Student: The target is a bacterial NIF system FeS cluster assembly NifU N-terminal domain-containing protein, with this sequence: MDRQEAIEFLLDHYENPRNYGPLEEADVSLKGGNPGCADVITMYGRFDEQGRLAQVQWEGEGCTISRAAASYVTELTRGMTAEEIENLSFEDLIEDLGREVVMTRPTCATLALGTLKRGVHEYRMRKLSQQDDAPKQAHEQPQPPQSPQPGSAQ

The starting minibinder has 93 residues: SKEEEEKRREKKIKETMEEAVDYLEEVLRKHRDPEFRRRARRIKRKLEELLEKGDYSLRNASKYLIKAEFVPKGQSPKLARKMRKIRDKPVEN

The two are predicted to dock like this:
């Protein structure tokens, strides 16, 4: 994508933001920003029963690049699993947006995806913690029909 | 089954990319601006490469579907809406 095409693509997403606004009852709701920068982007996500991002939204304020990147990221990540989102490359995002243009402000270009990755990671950690905290029978009692886990109290 | 659901998902991604290729062919017939034609041909080629390889990954498909929607920027709101509907169609039984 050449420089002029990249500028036009970014302006389209800036002027016509996709998936703008908050999301009620989101699985992911995380505010991101850069120290010493006025850019603030909140990313919202909701996963379906298959573990795919069924809805993704954003809101916030920032420069043209940060807002256009947020708009693009919501379009790119819809339908992805948490693992697929966490594995997205920032370098690939920069190429998608137009390296020649966005490399003047790399922290703006990566803010939305970085925020979404962190929110998705925290969501996964909460889910794993809830599974580990699931009640199990105490280990000092006769074995229940449930399978005790190693180290669990019975 | 998971295999049947993944196959249905891949089928929908494949069909959406095929529709985008058809759309880009229409852009090439209707628009004479050398820059729009160059952009349309490039994105069409990338989608065709994915289809030939059987690459129905959401990451690669979404990238080029988003850019296909952009090619007719400001020239046809009807075409832009069509592309969004193709991408946003829910998975249906």
């Amino acid at each position: 994508m050449d420089r002029q095409e990249a500028i036009e693509f970014l302006l389209d997403h800036y002027e016509n933001p996709r998936n703008y606004g908050p999301l009620e009852e989101a699985d992911v709701s995380l505010k991101g920003g850069n120290p010493g920068c006025a850019d603030v982007i909140t990313m919202y996500g909701r996963f379906d029963e298959q573990g795919r991002l069924a809805q993704v939204q954003w809101e916030g304020e920032g420069c043209t690049i940060s807002r256009a990147a947020a708009s693009y990221v919501t379009e790119l990540t819809r339908g992805m699993t948490a693992e697929e989102i966490e594995n997205l490359s920032f370098e690939d995002l920069i190429e998608d947006l137009g390296r020649e243009v966005v490399m003047t402000r790399p922290t703006c270009a990566t803010l939305a995806l970085g925020t979404l990755k962190r929110g998705v990671h925290e969501y996964r950690m909460r889910k794993l913690s809830q599974q580990d905290d699931a009640p199990k029978q105490a280990h000092e009692q006769p074995q229940p029909p449930q399978s005790p886990q190693p180290g669990s109290a019975q | 089954s998971k295999e049947e659901e993944e196959k249905r998902r891949e089928k929908k991604i494949k069909e959406t990319m095929e529709e985008a290729v058809d759309y880009l062919e229409e852009v090439l017939r209707k628009h004479r601006d050398p820059e729009f034609r160059r952009r349309a041909r490039r994105i069409k080629r990338k989608l065709e490469e994915l289809l030939e390889k059987g690459d129905y990954s959401l990451r690669n498909a979404s990238k080029y579907l988003i850019k296909a929607e952009f090619v007719p920027k400001g020239q046809s709101p009807k075409l832009a809406r069509k592309m969004r509907k193709i991408r946003d169609k829910p998975v249906e039984n």

Where do they meet?

Tutor: On a largely helical, acidic face of the target. Binder helix 2 faces target D2, E5 and E8, helix 3 lies across F9, Y72, L76 and D96, and helix 4 reaches E75 and R78. All structures and binding outcomes here are predicted, and none is measured.

Student: What does R39→K + R87→L do to the binder?

Tutor: Predicted affinity falls sharply. In helix 2, K39 still rests against target E5 but loses arginine's salt bridge to E8. In helix 4, uncharged L87 gives up the bridge to target E75, and the pose shifts. Either loss could be responsible, so the starting design remains the current lead.

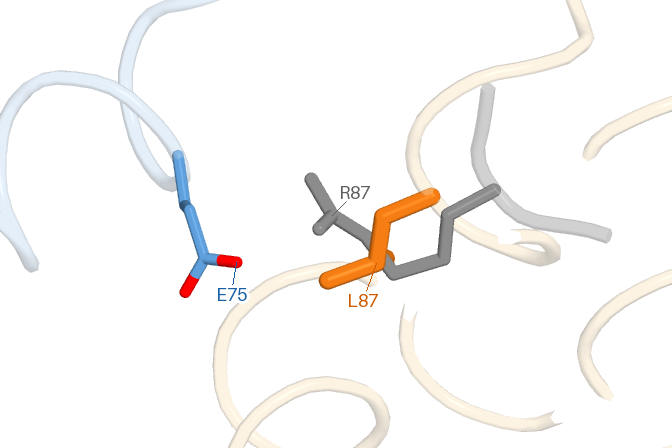
R87→L beside target E75, with the old side chain gray, the new one orange and target residues blue. The close-ups each come from a single predicted structure, whose polar contacts are dashed; the text goes by what most predictions agree on, which may be fewer bonds.

Student: And K67→L, in helix 3?

Tutor: That mutant is far less likely to bind, by the model, and has no reliable placement. K67 lies against target D96 and hydrogen-bonds to its backbone. Leucine's side chain cannot donate that bond, which probably explains the cost.

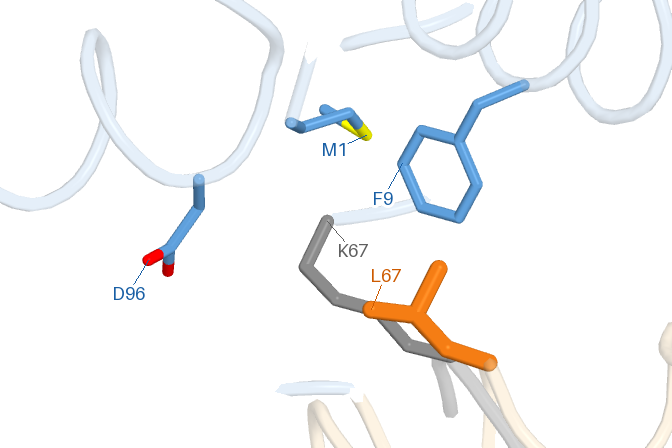
K67→L, overlaid on the earlier pose, with target M1, F9 and D96.

Student: What about E35→N + K67→P?

Tutor: The pair is computed to be strongly unfavorable, leaving the docking uncertain. N35, in helix 2, removes a negative charge near target D2, which ought to help. Proline, though, removes lysine's hydrogen bond and may distort helix 3.

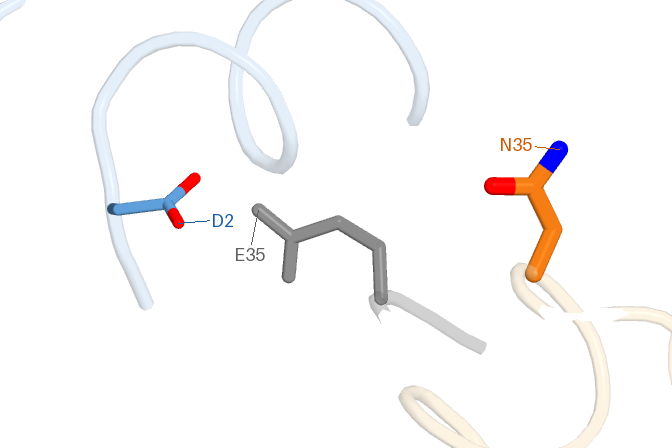
E35→N, overlaid on the earlier pose, with target D2.

Student: How does E6→Y + R87→Q fare?

Tutor: Predicted affinity drops steeply, and no dependable pose emerges. Binder E6, in helix 1, only grazes target R52, whereas R87 pairs with target E75. Neutral glutamine cannot form that salt bridge, making it the likelier cause, though the swaps are not separated.

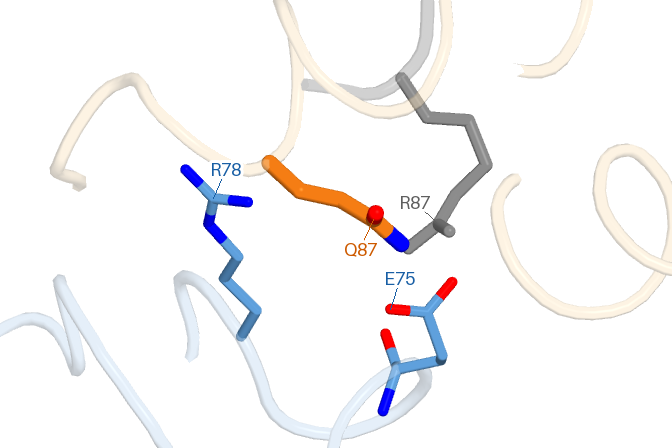
R87→Q, overlaid on the earlier pose, with target E75 and R78.

Student: Suppose helix 3 takes I66→T + F70→Y.

Tutor: Binding becomes much less likely, by the model, which cannot settle on a pose. I66 nestles against target F9, Y72 and E75, and F70 against E8, F9 and D12. Both swaps add hydroxyls, which may suit the oily patch around F9 poorly.

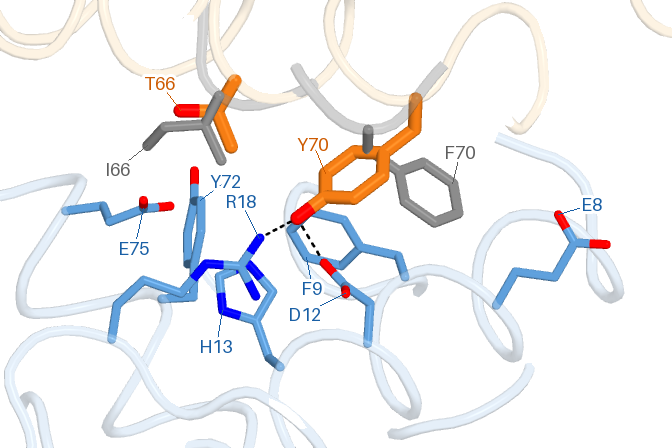
I66→T + F70→Y, with target residues including F9, D12, Y72 and E75.

Student: What happens with K78→E, in helix 4?

Tutor: Predicted affinity rises, and this becomes the current lead. Neither lysine nor glutamate keeps a steady contact with the target. Elsewhere, binder V91 now leans on target R78, so the effect may be indirect, but the contacts do not show how.

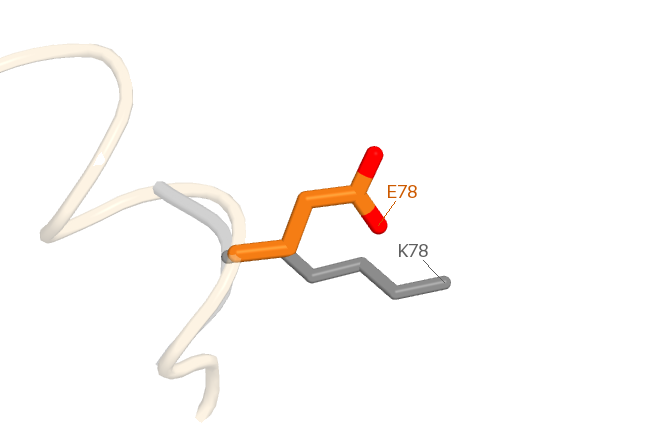
K78→E, with no target residue near enough to draw.

Student: And R42→N + E69→D on that background?

Tutor: By the model, it is much less likely to bind. N42, in helix 2, loses arginine's salt bridge to target E5. In helix 3, E69 bridges to target R18 in the current lead, but the shorter aspartate hardly reaches it. Side-chain length may matter alongside charge.

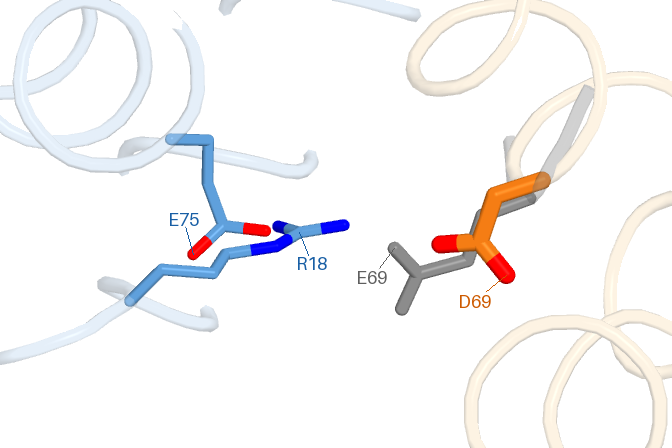
E69→D, with target R18 and E75.

Student: What comes of F70→L + V91→A?

Tutor: A large fall in predicted affinity. L70 keeps target F9 and D12 but loses E8, while A91, in helix 4, lets go of target R78 and G79. Both side chains are smaller, so thinner packing is a plausible reason.

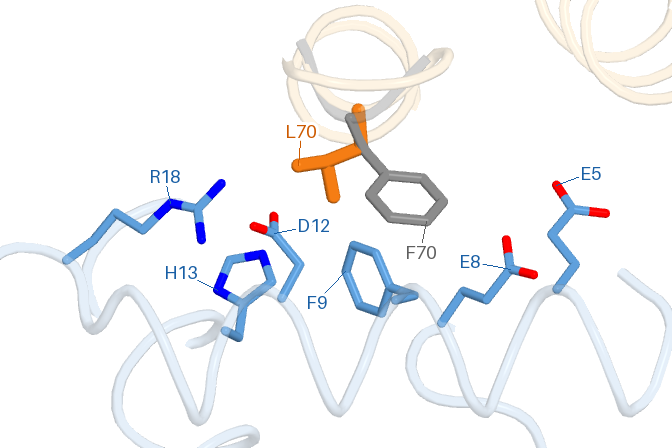
F70→L, with target residues including E8, F9 and D12.

Student: How about binder E5→M + I66→L?

Tutor: This is computed to be highly unfavorable. Position 5, in helix 1, just brushes target Q50 either way. L66 retains target Y72 and E75 but loses F9 and L76. Leucine matches isoleucine in size, which suggests that the branching matters here.

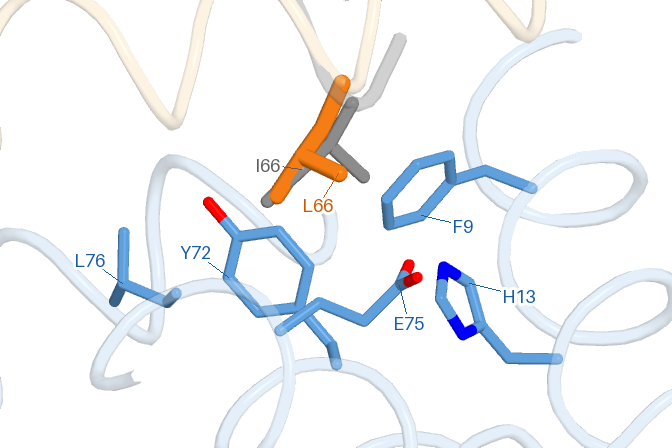
I66→L, with target F9, H13, Y72, E75 and L76.

Student: What does R38→K + K73→F give?

Tutor: Predicted affinity falls, though less drastically. In helix 2, R38 bridges to target D2 and E5, while lysine reaches only D2, perhaps because its charged tip is narrower. F73, in a loop, gains contact with target D12, but the pair is still a net loss.

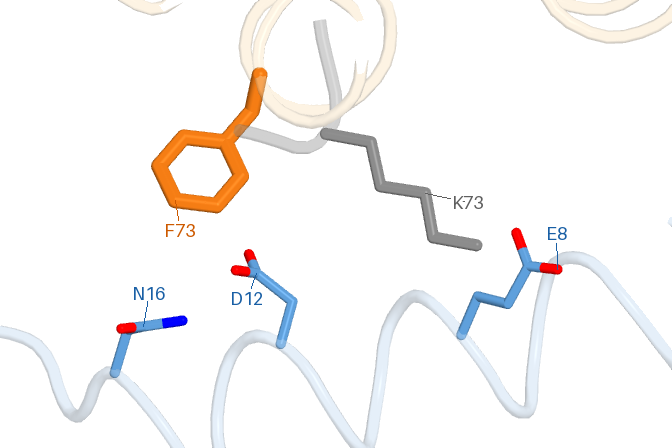
K73→F, with target E8, D12 and N16.

Student: And R38→Y + F70→R?

Tutor: The mutant is far less likely to bind, by the model, and its position is unresolved. Tyrosine cannot make salt bridges to target D2 and E5, and arginine puts a charge where a ring meets target F9. Both plausibly hurt.

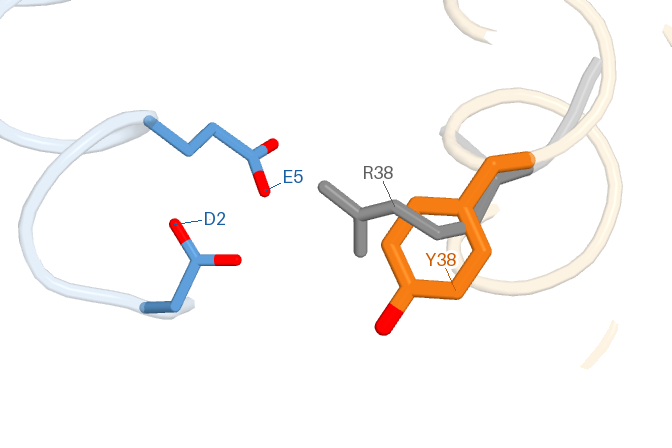
R38→Y, overlaid on the earlier pose, with target D2 and E5.

Student: What about F70→L + R87→E?

Tutor: That combination is computed to be very unfavorable, with no trustworthy pose. Besides removing the ring beside target F9, it turns the partner of target E75 into an acid, presumably replacing attraction with repulsion.

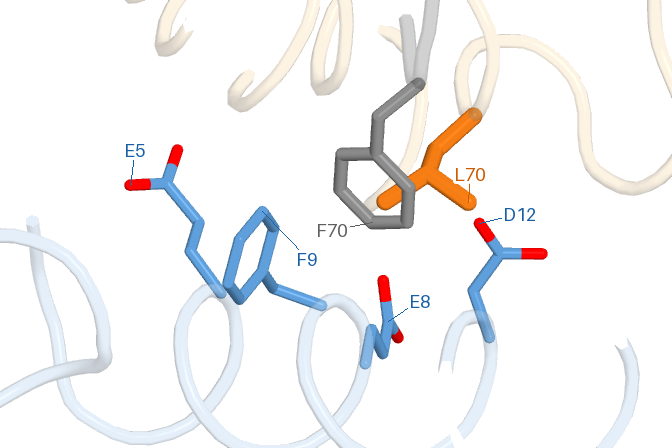
F70→L, with target E5, E8, F9 and D12.

Student: And R39→H + F70→L?

Tutor: Predicted affinity falls a long way. H39 touches and hydrogen-bonds to target E5, but the bridge to E8 is gone. L70 makes only glancing contact with target E8, F9 and D12. Every mutant with leucine here fares badly, although each carries another swap.

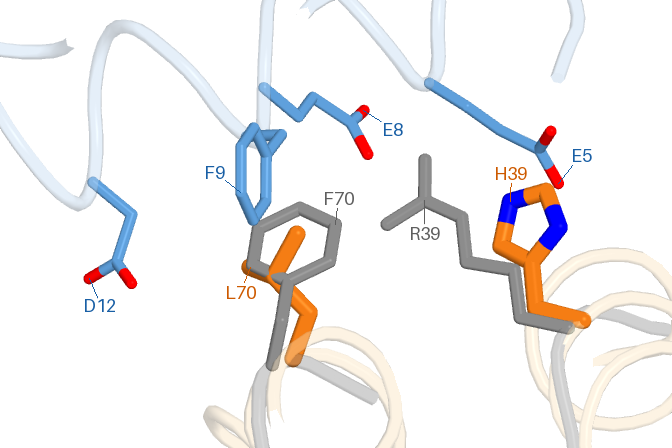
R39→H + F70→L, with target E5, E8, F9 and D12.

Student: What follows from binder E5→W + S62→K?

Tutor: It is more likely to bind, by the model, and becomes the current lead, keeping E78. Tryptophan lies against target Q50 and R52, where glutamate only skims Q50. In helix 3, serine scarcely meets target L76, but the longer lysine hydrogen-bonds to the backbone of E75 and R78, whose carbonyls should suit its charged tip. Binder R9 also gains a salt bridge to target E84. The credit cannot be divided between the swaps.

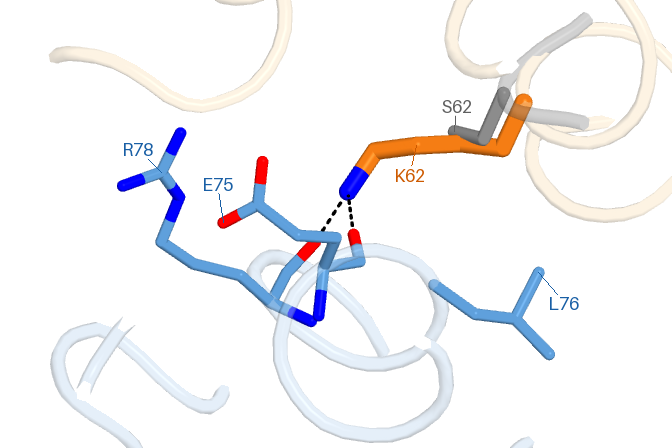
S62→K, with target E75, L76 and R78.

Student: What does R39→E do alone?

Tutor: It is computed to be severely unfavorable. R39 bridges to both target E5 and E8 in the current lead. Glutamate loses both and sets a negative charge beside E5. As a lone swap, it is good evidence that this position matters.

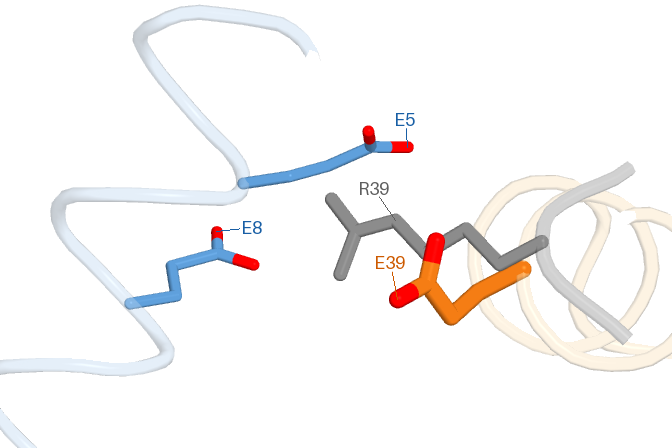
R39→E, with target E5 and E8.

Student: And M17→L + Q75→K?

Tutor: Predicted affinity goes up, so both join the current lead. Binder positions 17, in helix 1, and 75, in a loop, have no lasting target contact before or after. The contacts leave this gain unexplained.

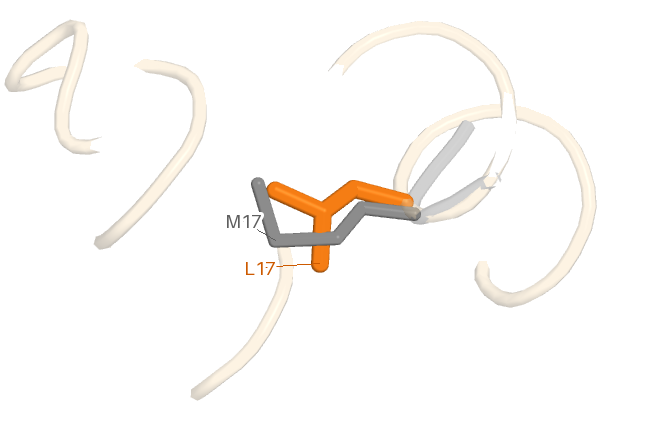
M17→L, with no target residue within drawing range.

Student: How does R38→P + I66→F turn out?

Tutor: Much less likely to bind, by the model. Proline loses the bridge to target D2 and may bend helix 2. F66 keeps target Y72 and E75 but, like leucine, loses F9 and L76, again suggesting a shape requirement. Binder K62 gains contact with target L76, while K63 loses its bridge to D96.

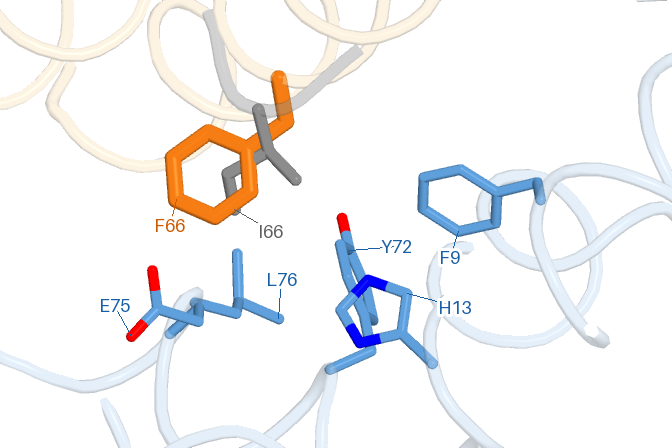
I66→F, with target F9, H13, Y72, E75 and L76.

Student: Which design is best overall?

Tutor: The one carrying E5→W + M17→L + S62→K + Q75→K + K78→E. Its predicted affinity is far above the start's, and its interface is modelled with confidence. Its sequence is: SKEEWEKRREKKIKETLEEAVDYLEEVLRKHRDPEFRRRARRIKRKLEELLEKGDYSLRNAKKYLIKAEFVPKGKSPELARKMRKIRDKPVEN

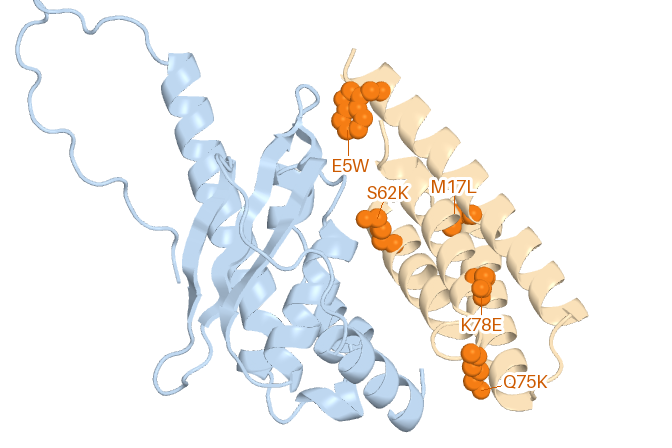
The final complex, with the target pale blue, the binder pale orange and side chains changed from the start as orange spheres.

Student: So what does this target want from a binder?

Tutor: The predictions favor a snug hydrophobic center ringed by long, positive side chains. Binder I66 and F70 cover the patch around target F9, apparently needing a beta-branched shape and a nonpolar ring respectively. Arginines at binder 38, 39 and 42 meet target D2, E5 and E8, and R87 meets E75. Binder R59, K63 and K67 hold target D96. At the edges, the best design has binder K62 reaching target backbone, W5 against target R52 and T81, and V91 against target R78 and G79.

The predictions disfavor reversing or removing those positive charges, reshaping positions 66 and 70, and putting proline in the contact helices. The evidence is firmest for R39 and K67, since the other interface swaps come in pairs.